Reading a minibinder's interface with a BadM/Rrf2 family regulator

The target, a BadM/Rrf2 family transcriptional regulator from the Bacteroidota/Chlorobiota group: MLLSKSCVYGLRATLLLASYQNGGYTSIKDLSNKLDISFHFLTKILQQLTAAELLESMKGPKGGVRLSGESSDITLREVVIAIDGPDIFTECVLGLPGCGSEKPCPMHAMWAETRDDIEQMLQTTSLEDMSKEGMEQDLRITADGHFVWGEP

The starting design, a minibinder of 92 residues: SLEIIEEMEEALKNAPDDDFERIMMRYMLRALEEGMSISAFREELFNFYEANVDNMSDEQKDFFEDAMELFFYYGDDDEEELIEYFRDFLRR

Predicted structure:
Amino acid sequence: MLLSKSCVYGLRATLLLASYQNGGYTSIKDLSNKLDISFHFLTKILQQLTAAELLESMKGPKGGVRLSGESSDITLREVVIAIDGPDIFTECVLGLPGCGSEKPCPMHAMWAETRDDIEQMLQTTSLEDMSKEGMEQDLRITADGHFVWGEP
Amino acid sequence: SLEIIEEMEEALKNAPDDDFERIMMRYMLRALEEGMSISAFREELFNFYEANVDNMSDEQKDFFEDAMELFFYYGDDDEEELIEYFRDFLRR
């Protein structure tokens, strides 16, 4: 899989939060249940997103998380970098250091073009763009498709 | 810190259902009062949950998930606030 498992669930979580347009906080337990992922795995992902300043939390027993800014201002690329780091957009597909500078690997030209297209798509797509699409067309974000967009 | 986690494991096996939450909250308060940082205890709490969740009742799972959420929302600079939350709860 091109994106790590953590990154995939981070994208799902942030898209879900983007669909909640009231600016409220969502508990980690609720988010874990709606996305059908383990509580512990989700909290590790949320820690990375908070450290990257993409999420903020509210203290107290009725606390939760929300996006730190407008969903239209957060790109999919920013979420990917927060979890997997920027190297995914510069790494050789064969794992060789410095590929494309002096001694490119055999796959360099094909991979560089495809990777750049992927990065461009992620950079030009906001959380709002994707969450609106999911809401308007009733697309799925869980394997069983029973999730309801916009409902905390 | 290790001593508190071991006592929590013993209490998980032996605590009466109607005292369970208060007993666990006393251990969490003691960890903070003895100087364990919020981030350090949060990590121990996650490890404790992962190691013991298959032996927990649904009510025990709910309690620890609520506790883990609580510890997630506070930073290390918020120790006094979280300590007062536990003290207020235990005074009731």

The site on the target combines a helical face, carrying I28, K29, F39, H40, T43, K44, L46 and Q47, with two strands and the glycine-rich loop between them, running from S57 to V65. The binder's third helix lies by target H40, T43 and K44. Its fourth helix spans the site from K29 and F39 to G60 and P61, while the following loop and fifth helix meet K59 and P61. All structures here are computed, and every change in binding reflects how a structure prediction model scores the interface, with nothing measured.

What happens with R42→L, in the binder's third helix? The predicted effect is positive. Arginine only grazes target Q47, and leucine does the same, so the contacts do not explain the gain. Leucine may support the helix better, or losing a positive charge may help near a lysine-bearing surface. The change is carried forward.

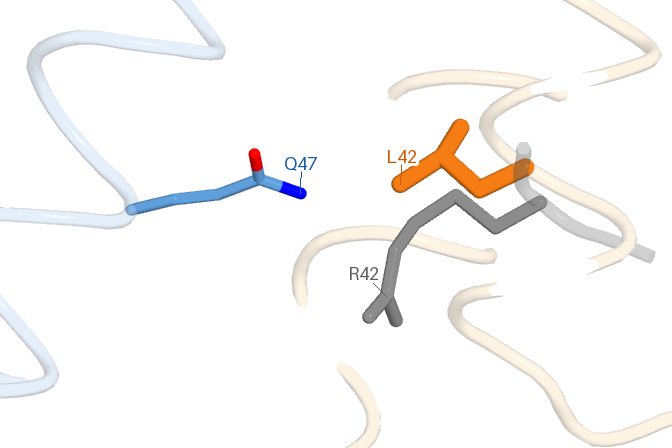
R42→L beside target Q47, with the old side chain in gray, the new one in orange and the target's residues in blue. The close-ups each come from a single predicted structure, whose polar contacts are dashed; the discussion ignores those that don't recur across predictions.

How about E43→I + E65→I, in the third and fourth helices? This design is inferior by the score to the best design so far. Binder E43 forms a salt bridge with target K44, whereas I43 finds no lasting partner. Binder E65 rests against target K29 and pairs with its charge, while I65 touches K29 and F39 but cannot make that pair. The extra nonpolar contact probably fails to repay two lost salt bridges, though neither change is tested alone. Both glutamates stay.

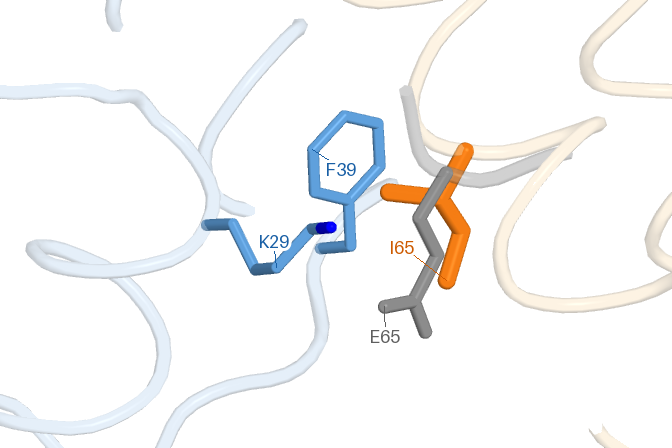
E65→I with target K29 and F39.

What do we get from L42→T + Y74→F? The predicted effect is strongly negative. Threonine brushes target Q47 just as leucine does. In the binder's loop, Y74 lies against target K59 and G60, but F74 keeps only G60. Nearby, binder Y73 picks up K59 and binder F72 loses target T43. The missing hydroxyl could matter, as could threonine's poorer fit in a helix, and the pair does not let us separate them. Neither is kept.

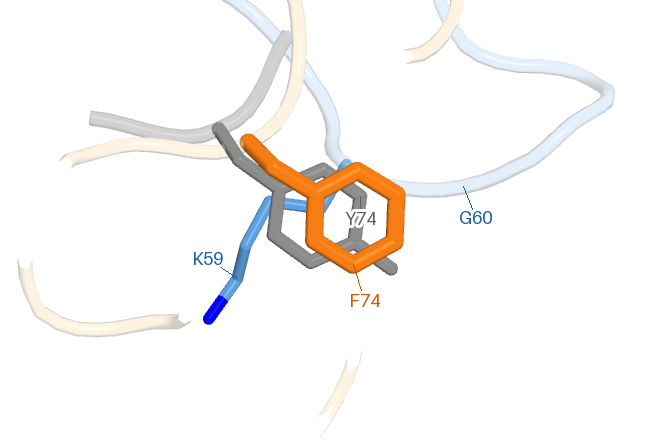
Y74→F with target K59 and G60.

Does N55→K, in the third helix, make a difference? The predicted effect is essentially neutral. Neither asparagine nor lysine holds a steady contact with the target, so the new charge presumably has nothing there to act on. The binder keeps N55.

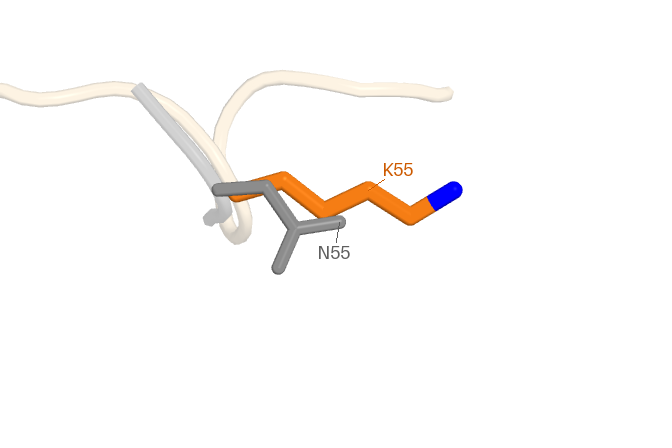
N55→K, with no target residue close enough to be drawn.

And M68→Y, in the fourth helix? By the score, it is inferior. Methionine sits against target F39. Tyrosine keeps that contact, reaches target T43 and makes a hydrogen bond to Q47, while binder Y49 gains target H40. But binder F46 and F72 both lose T43. The rigid ring may win its contacts by displacing its neighbors, which is why a side chain should be judged together with its surroundings. Methionine is retained.

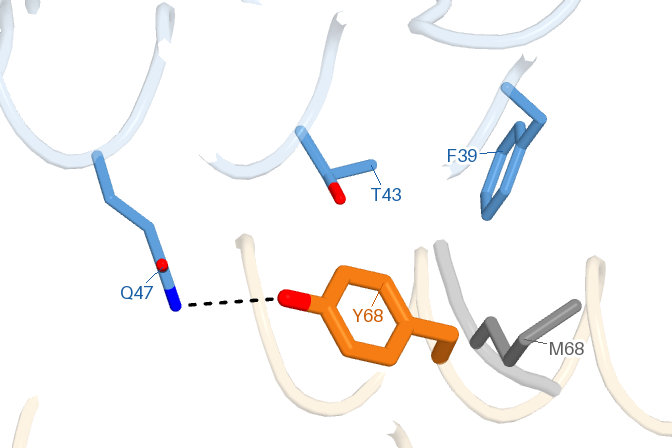
M68→Y with target F39, T43 and Q47.

Where does L42→H leave us? The predicted effect is negative. Leucine skims target Q47, and histidine skims both T43 and Q47, too little contact to account for the result. Histidine is more polar and less inclined to form a helix, and either trait could count against it, given that leucine also outperforms arginine here. L42 stays.

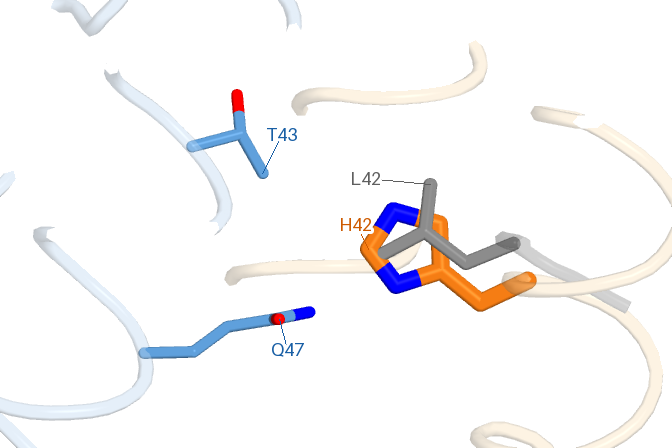
L42→H with target T43 and Q47.

What follows from F72→V, in the fourth helix? The design comes out inferior by the score. Phenylalanine spans target I28, T43, L46 and Q47, but valine reaches only the first two. Although binder E69 gains target S27, binder Y73 loses its hydrogen bond to the I28 backbone, Y74 loses G60, and D78 no longer lies against K59. The smaller side chain seems to leave a largely nonpolar hollow underfilled and loosen the neighboring contacts. Phenylalanine remains.

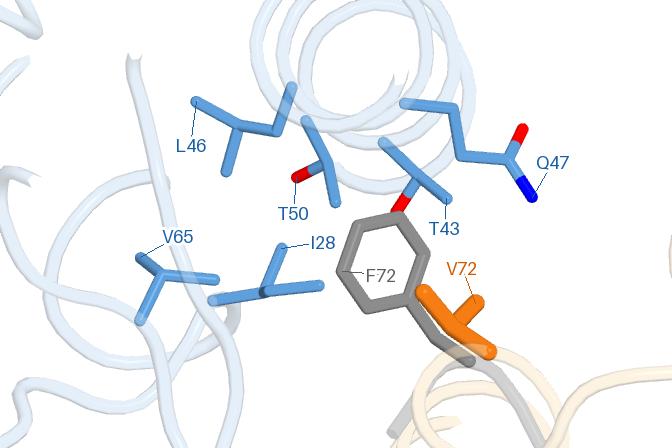
F72→V with target I28, T43, L46, Q47, T50 and V65.

What about E50→Y + M68→I, in the third and fourth helices? This pair is superior by the score. Tyrosine gives up the glutamate's hydrogen bond to target H40 but still lies against that residue. Isoleucine takes over methionine's contact with target F39, and the backbone of binder D62 gains a hydrogen bond to target K29. An aromatic ring can suit a histidine, and a compact nonpolar group can suit a phenylalanine, but we cannot say which change earns the gain. Both join L42 in the best design so far.

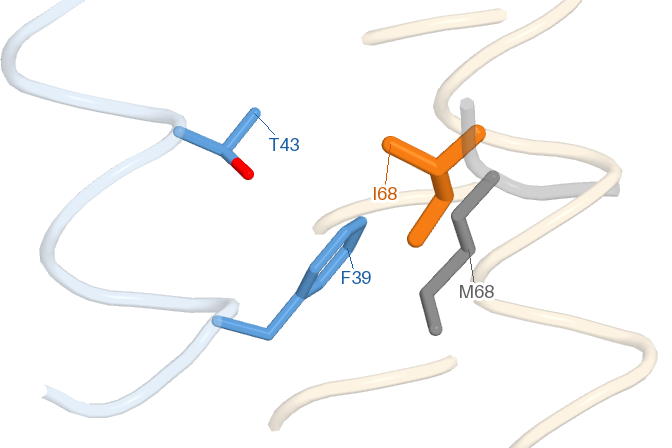
M68→I with target F39 and T43.

How does the fourth helix take D62→E + L70→Y? The predicted effect is large and negative. Like aspartate, E62 makes a backbone hydrogen bond and a salt bridge to target K29. Like leucine, Y70 covers target G60 and P61. The differences lie elsewhere: binder Y73 trades target S57 for M58, Y74 loses G60, and F46 loses H40. Longer side chains may shift how the binder sits, though the blame cannot be assigned to either one. Both changes are dropped.

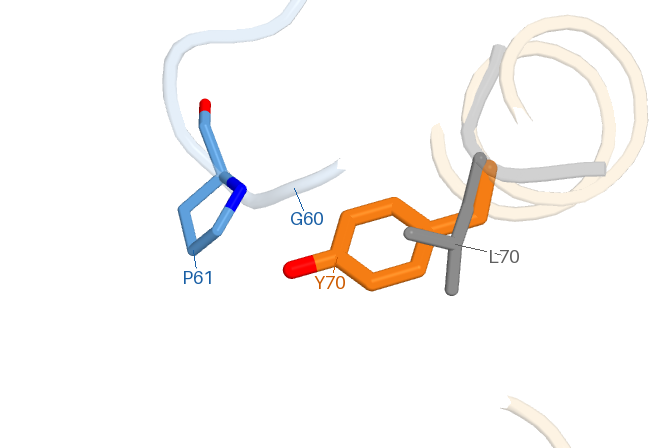
L70→Y with target G60 and P61.

Now what of I68→F? It is far inferior by the score. Both side chains touch target F39. With phenylalanine, binder Y50 gains a hydrogen bond to the H40 backbone and the backbone of Y73 gains one to target S57. However, binder F46 loses K44, D62 loses its backbone bond to K29, and E65 no longer rests on K29. Since tyrosine also fares poorly at 68, an aromatic ring is probably too bulky for this spot. Isoleucine stays.

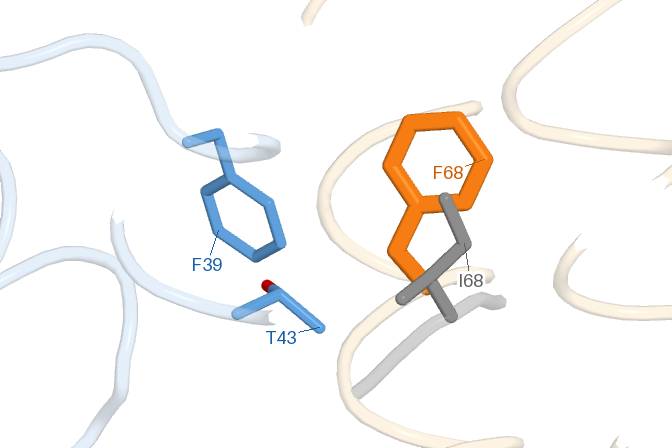
I68→F with target F39 and T43.

What does Y73→W do in the fourth helix? The predicted effect is sharply negative. Tyrosine makes a hydrogen bond to the backbone of target I28 and nestles among I28, S57, G63, G64 and V65. With tryptophan, the model cannot place the binder with confidence, so there are no reliable new contacts to describe. A plausible reading is that the double ring is too wide for this niche and cannot reproduce the hydrogen bond. Y73 is kept.

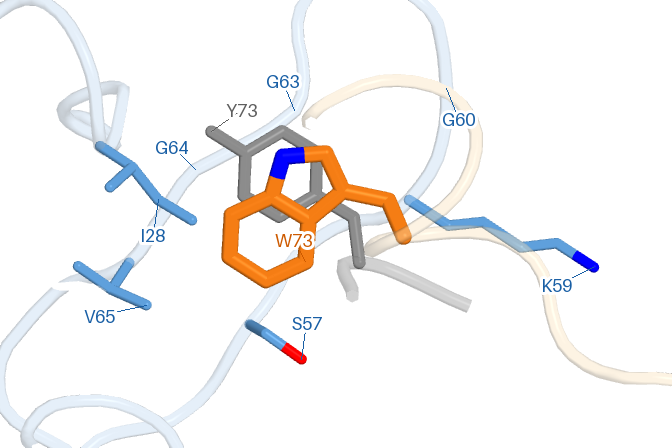
Y73→W with target I28, S57, K59, G60, G63, G64 and V65.

How does Y74→L fare in the binder's loop? By the score, it is markedly inferior. Tyrosine covers target K59 and G60, while leucine holds only K59. Binder L70 also loses both G60 and P61, and E81 loses its salt bridge to K59. Leucine here, like phenylalanine earlier, touches just one of tyrosine's two partners, suggesting that the full ring and hydroxyl help seat the target's loop. Tyrosine remains.

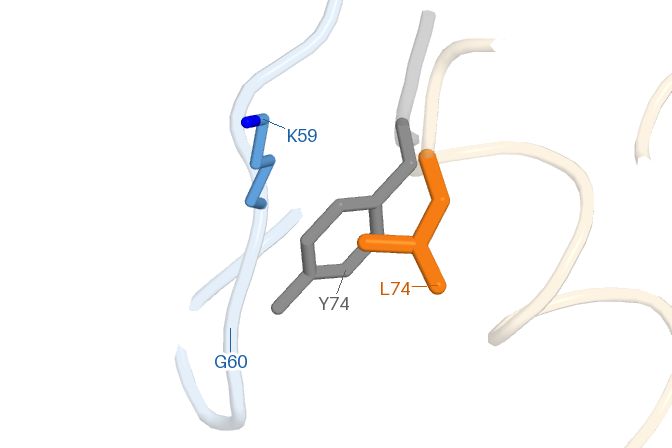
Y74→L with target K59 and G60.

What comes of F72→Y? The predicted effect is negative. Tyrosine keeps the ring's contacts with target I28, T43, L46, Q47 and V65, and adds hydrogen bonds to target T50 and the backbone of target L46. The contacts alone therefore do not explain the decline. Burying a hydroxyl means stripping away its water, and the new bonds may not cover that cost. Together with valine, this suggests a hollow suited to something both large and nonpolar, and F72 stays.

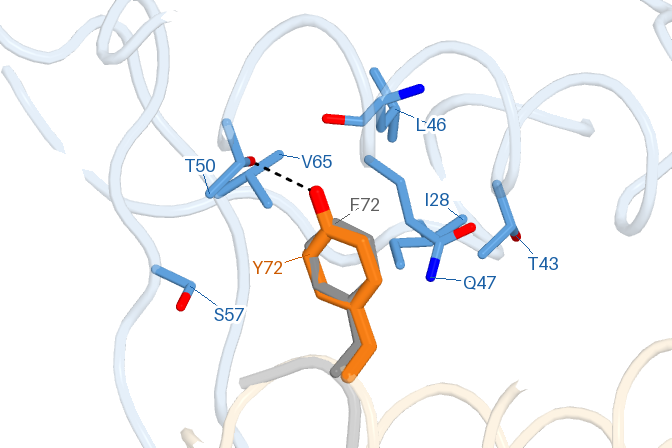
F72→Y with target I28, T43, L46, Q47, T50, S57 and V65.

And if we make E69→Y, in the fourth helix? The design is inferior by the score, by a wide margin. Glutamate accepts hydrogen bonds from the backbone of target I28 and K29, while touching both residues and F39. Tyrosine touches the same three but makes neither bond. Around target K29, the backbone bond from binder D62, the packing of E65 and the salt bridge from D66 all disappear. The carboxylate appears to anchor this whole cluster, and E69 is retained.

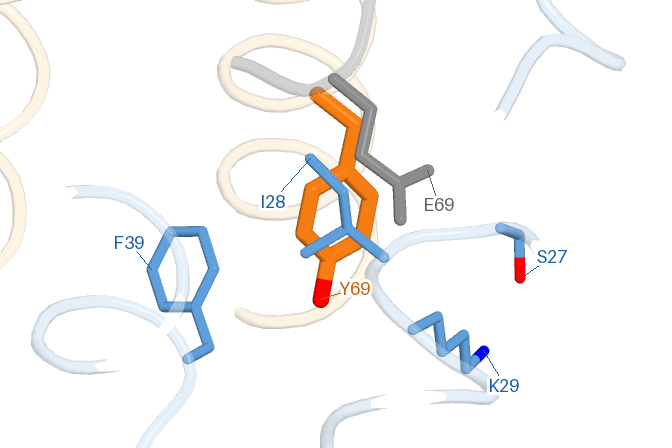
E69→Y with target S27, I28, K29 and F39.

What is the result of L70→W? A steeply negative effect is predicted. Leucine fits against target G60 and P61, but tryptophan meets only P61, and binder F46 shifts from target H40 to Q47. Glycine and proline offer a shallow surface, so a large ring may push the binder out of position. That would also fit the earlier design containing Y70, although it carried a second change. Leucine stays.

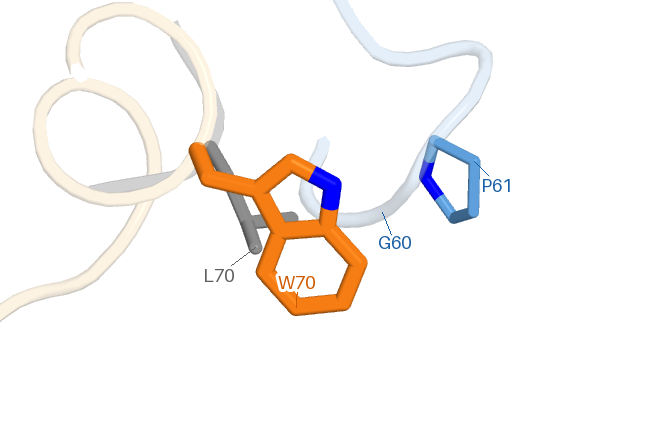
L70→W with target G60 and P61.

How does F46→L play out in the third helix? The predicted effect is positive. Phenylalanine touches target H40, T43 and K44, and leucine keeps only H40 and T43. Fewer contacts do not in themselves explain a gain, but the smaller side chain may let the helix settle more comfortably against the target. The change is carried forward.

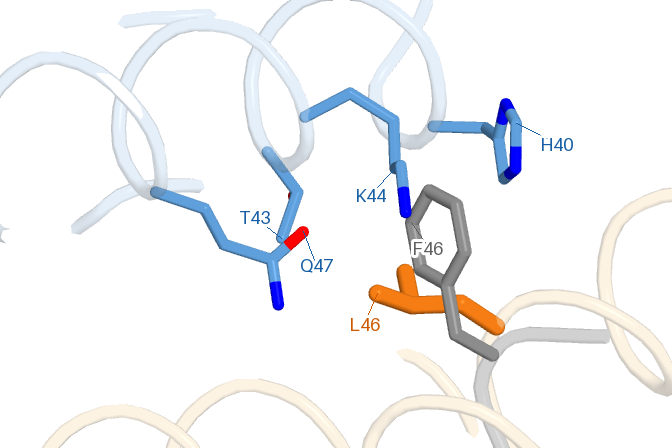
F46→L with target H40, T43, K44 and Q47.

The best design overall carries R42→L + F46→L + E50→Y + M68→I. It is far superior to the starting design by the score, and its interface is predicted with confidence.

Its sequence: SLEIIEEMEEALKNAPDDDFERIMMRYMLRALEEGMSISAFLEELLNFYYANVDNMSDEQKDFFEDAIELFFYYGDDDEEELIEYFRDFLRR

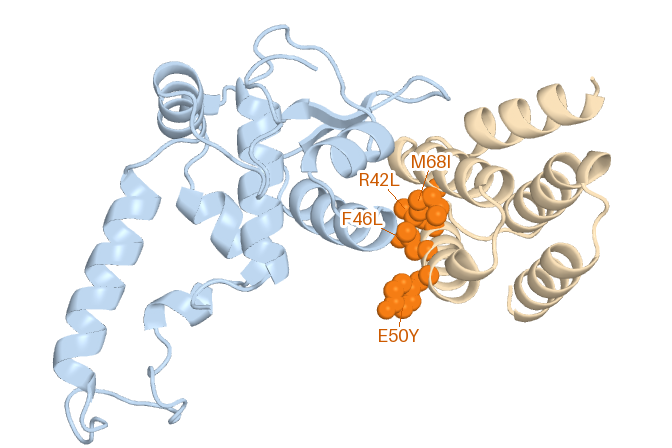
The whole final complex, with the target in pale blue, the binder in pale orange and the side chains that differ from the start as orange spheres.

So what does this target want from a binder? The predictions favor an interface carried by the fourth helix and the loop after it. That means glutamate at binder position 69 for the backbone of target I28 and K29, phenylalanine at 72 for the hollow by target I28, L46 and V65, tyrosine at 73 for the niche by G63 and G64, and tyrosine at 74 along K59 and G60. Around these, they favor moderately sized nonpolar side chains: leucine at 70 on target G60 and P61, leucine at 46 on H40 and T43, isoleucine at 68 on F39, and leucine at 42 at the rim. Tyrosine at 50, against target H40, is supported only in combination with I68.

The favored design also meets the target's lysines with acids, placing binder E43 by K44, D62, E65 and D66 by K29, and D78 and E81 by K59, though none of these is tested singly. The predictions argue against aromatic rings at 68 and 69, tryptophan at 70 or 73, shrinking 72 or 74, adding a hydroxyl at 72, and replacing the acids at 43 and 65 together with nonpolar residues. On this surface, a side chain that fits and leaves its neighbors in place tends to do better in the model than one that simply touches more.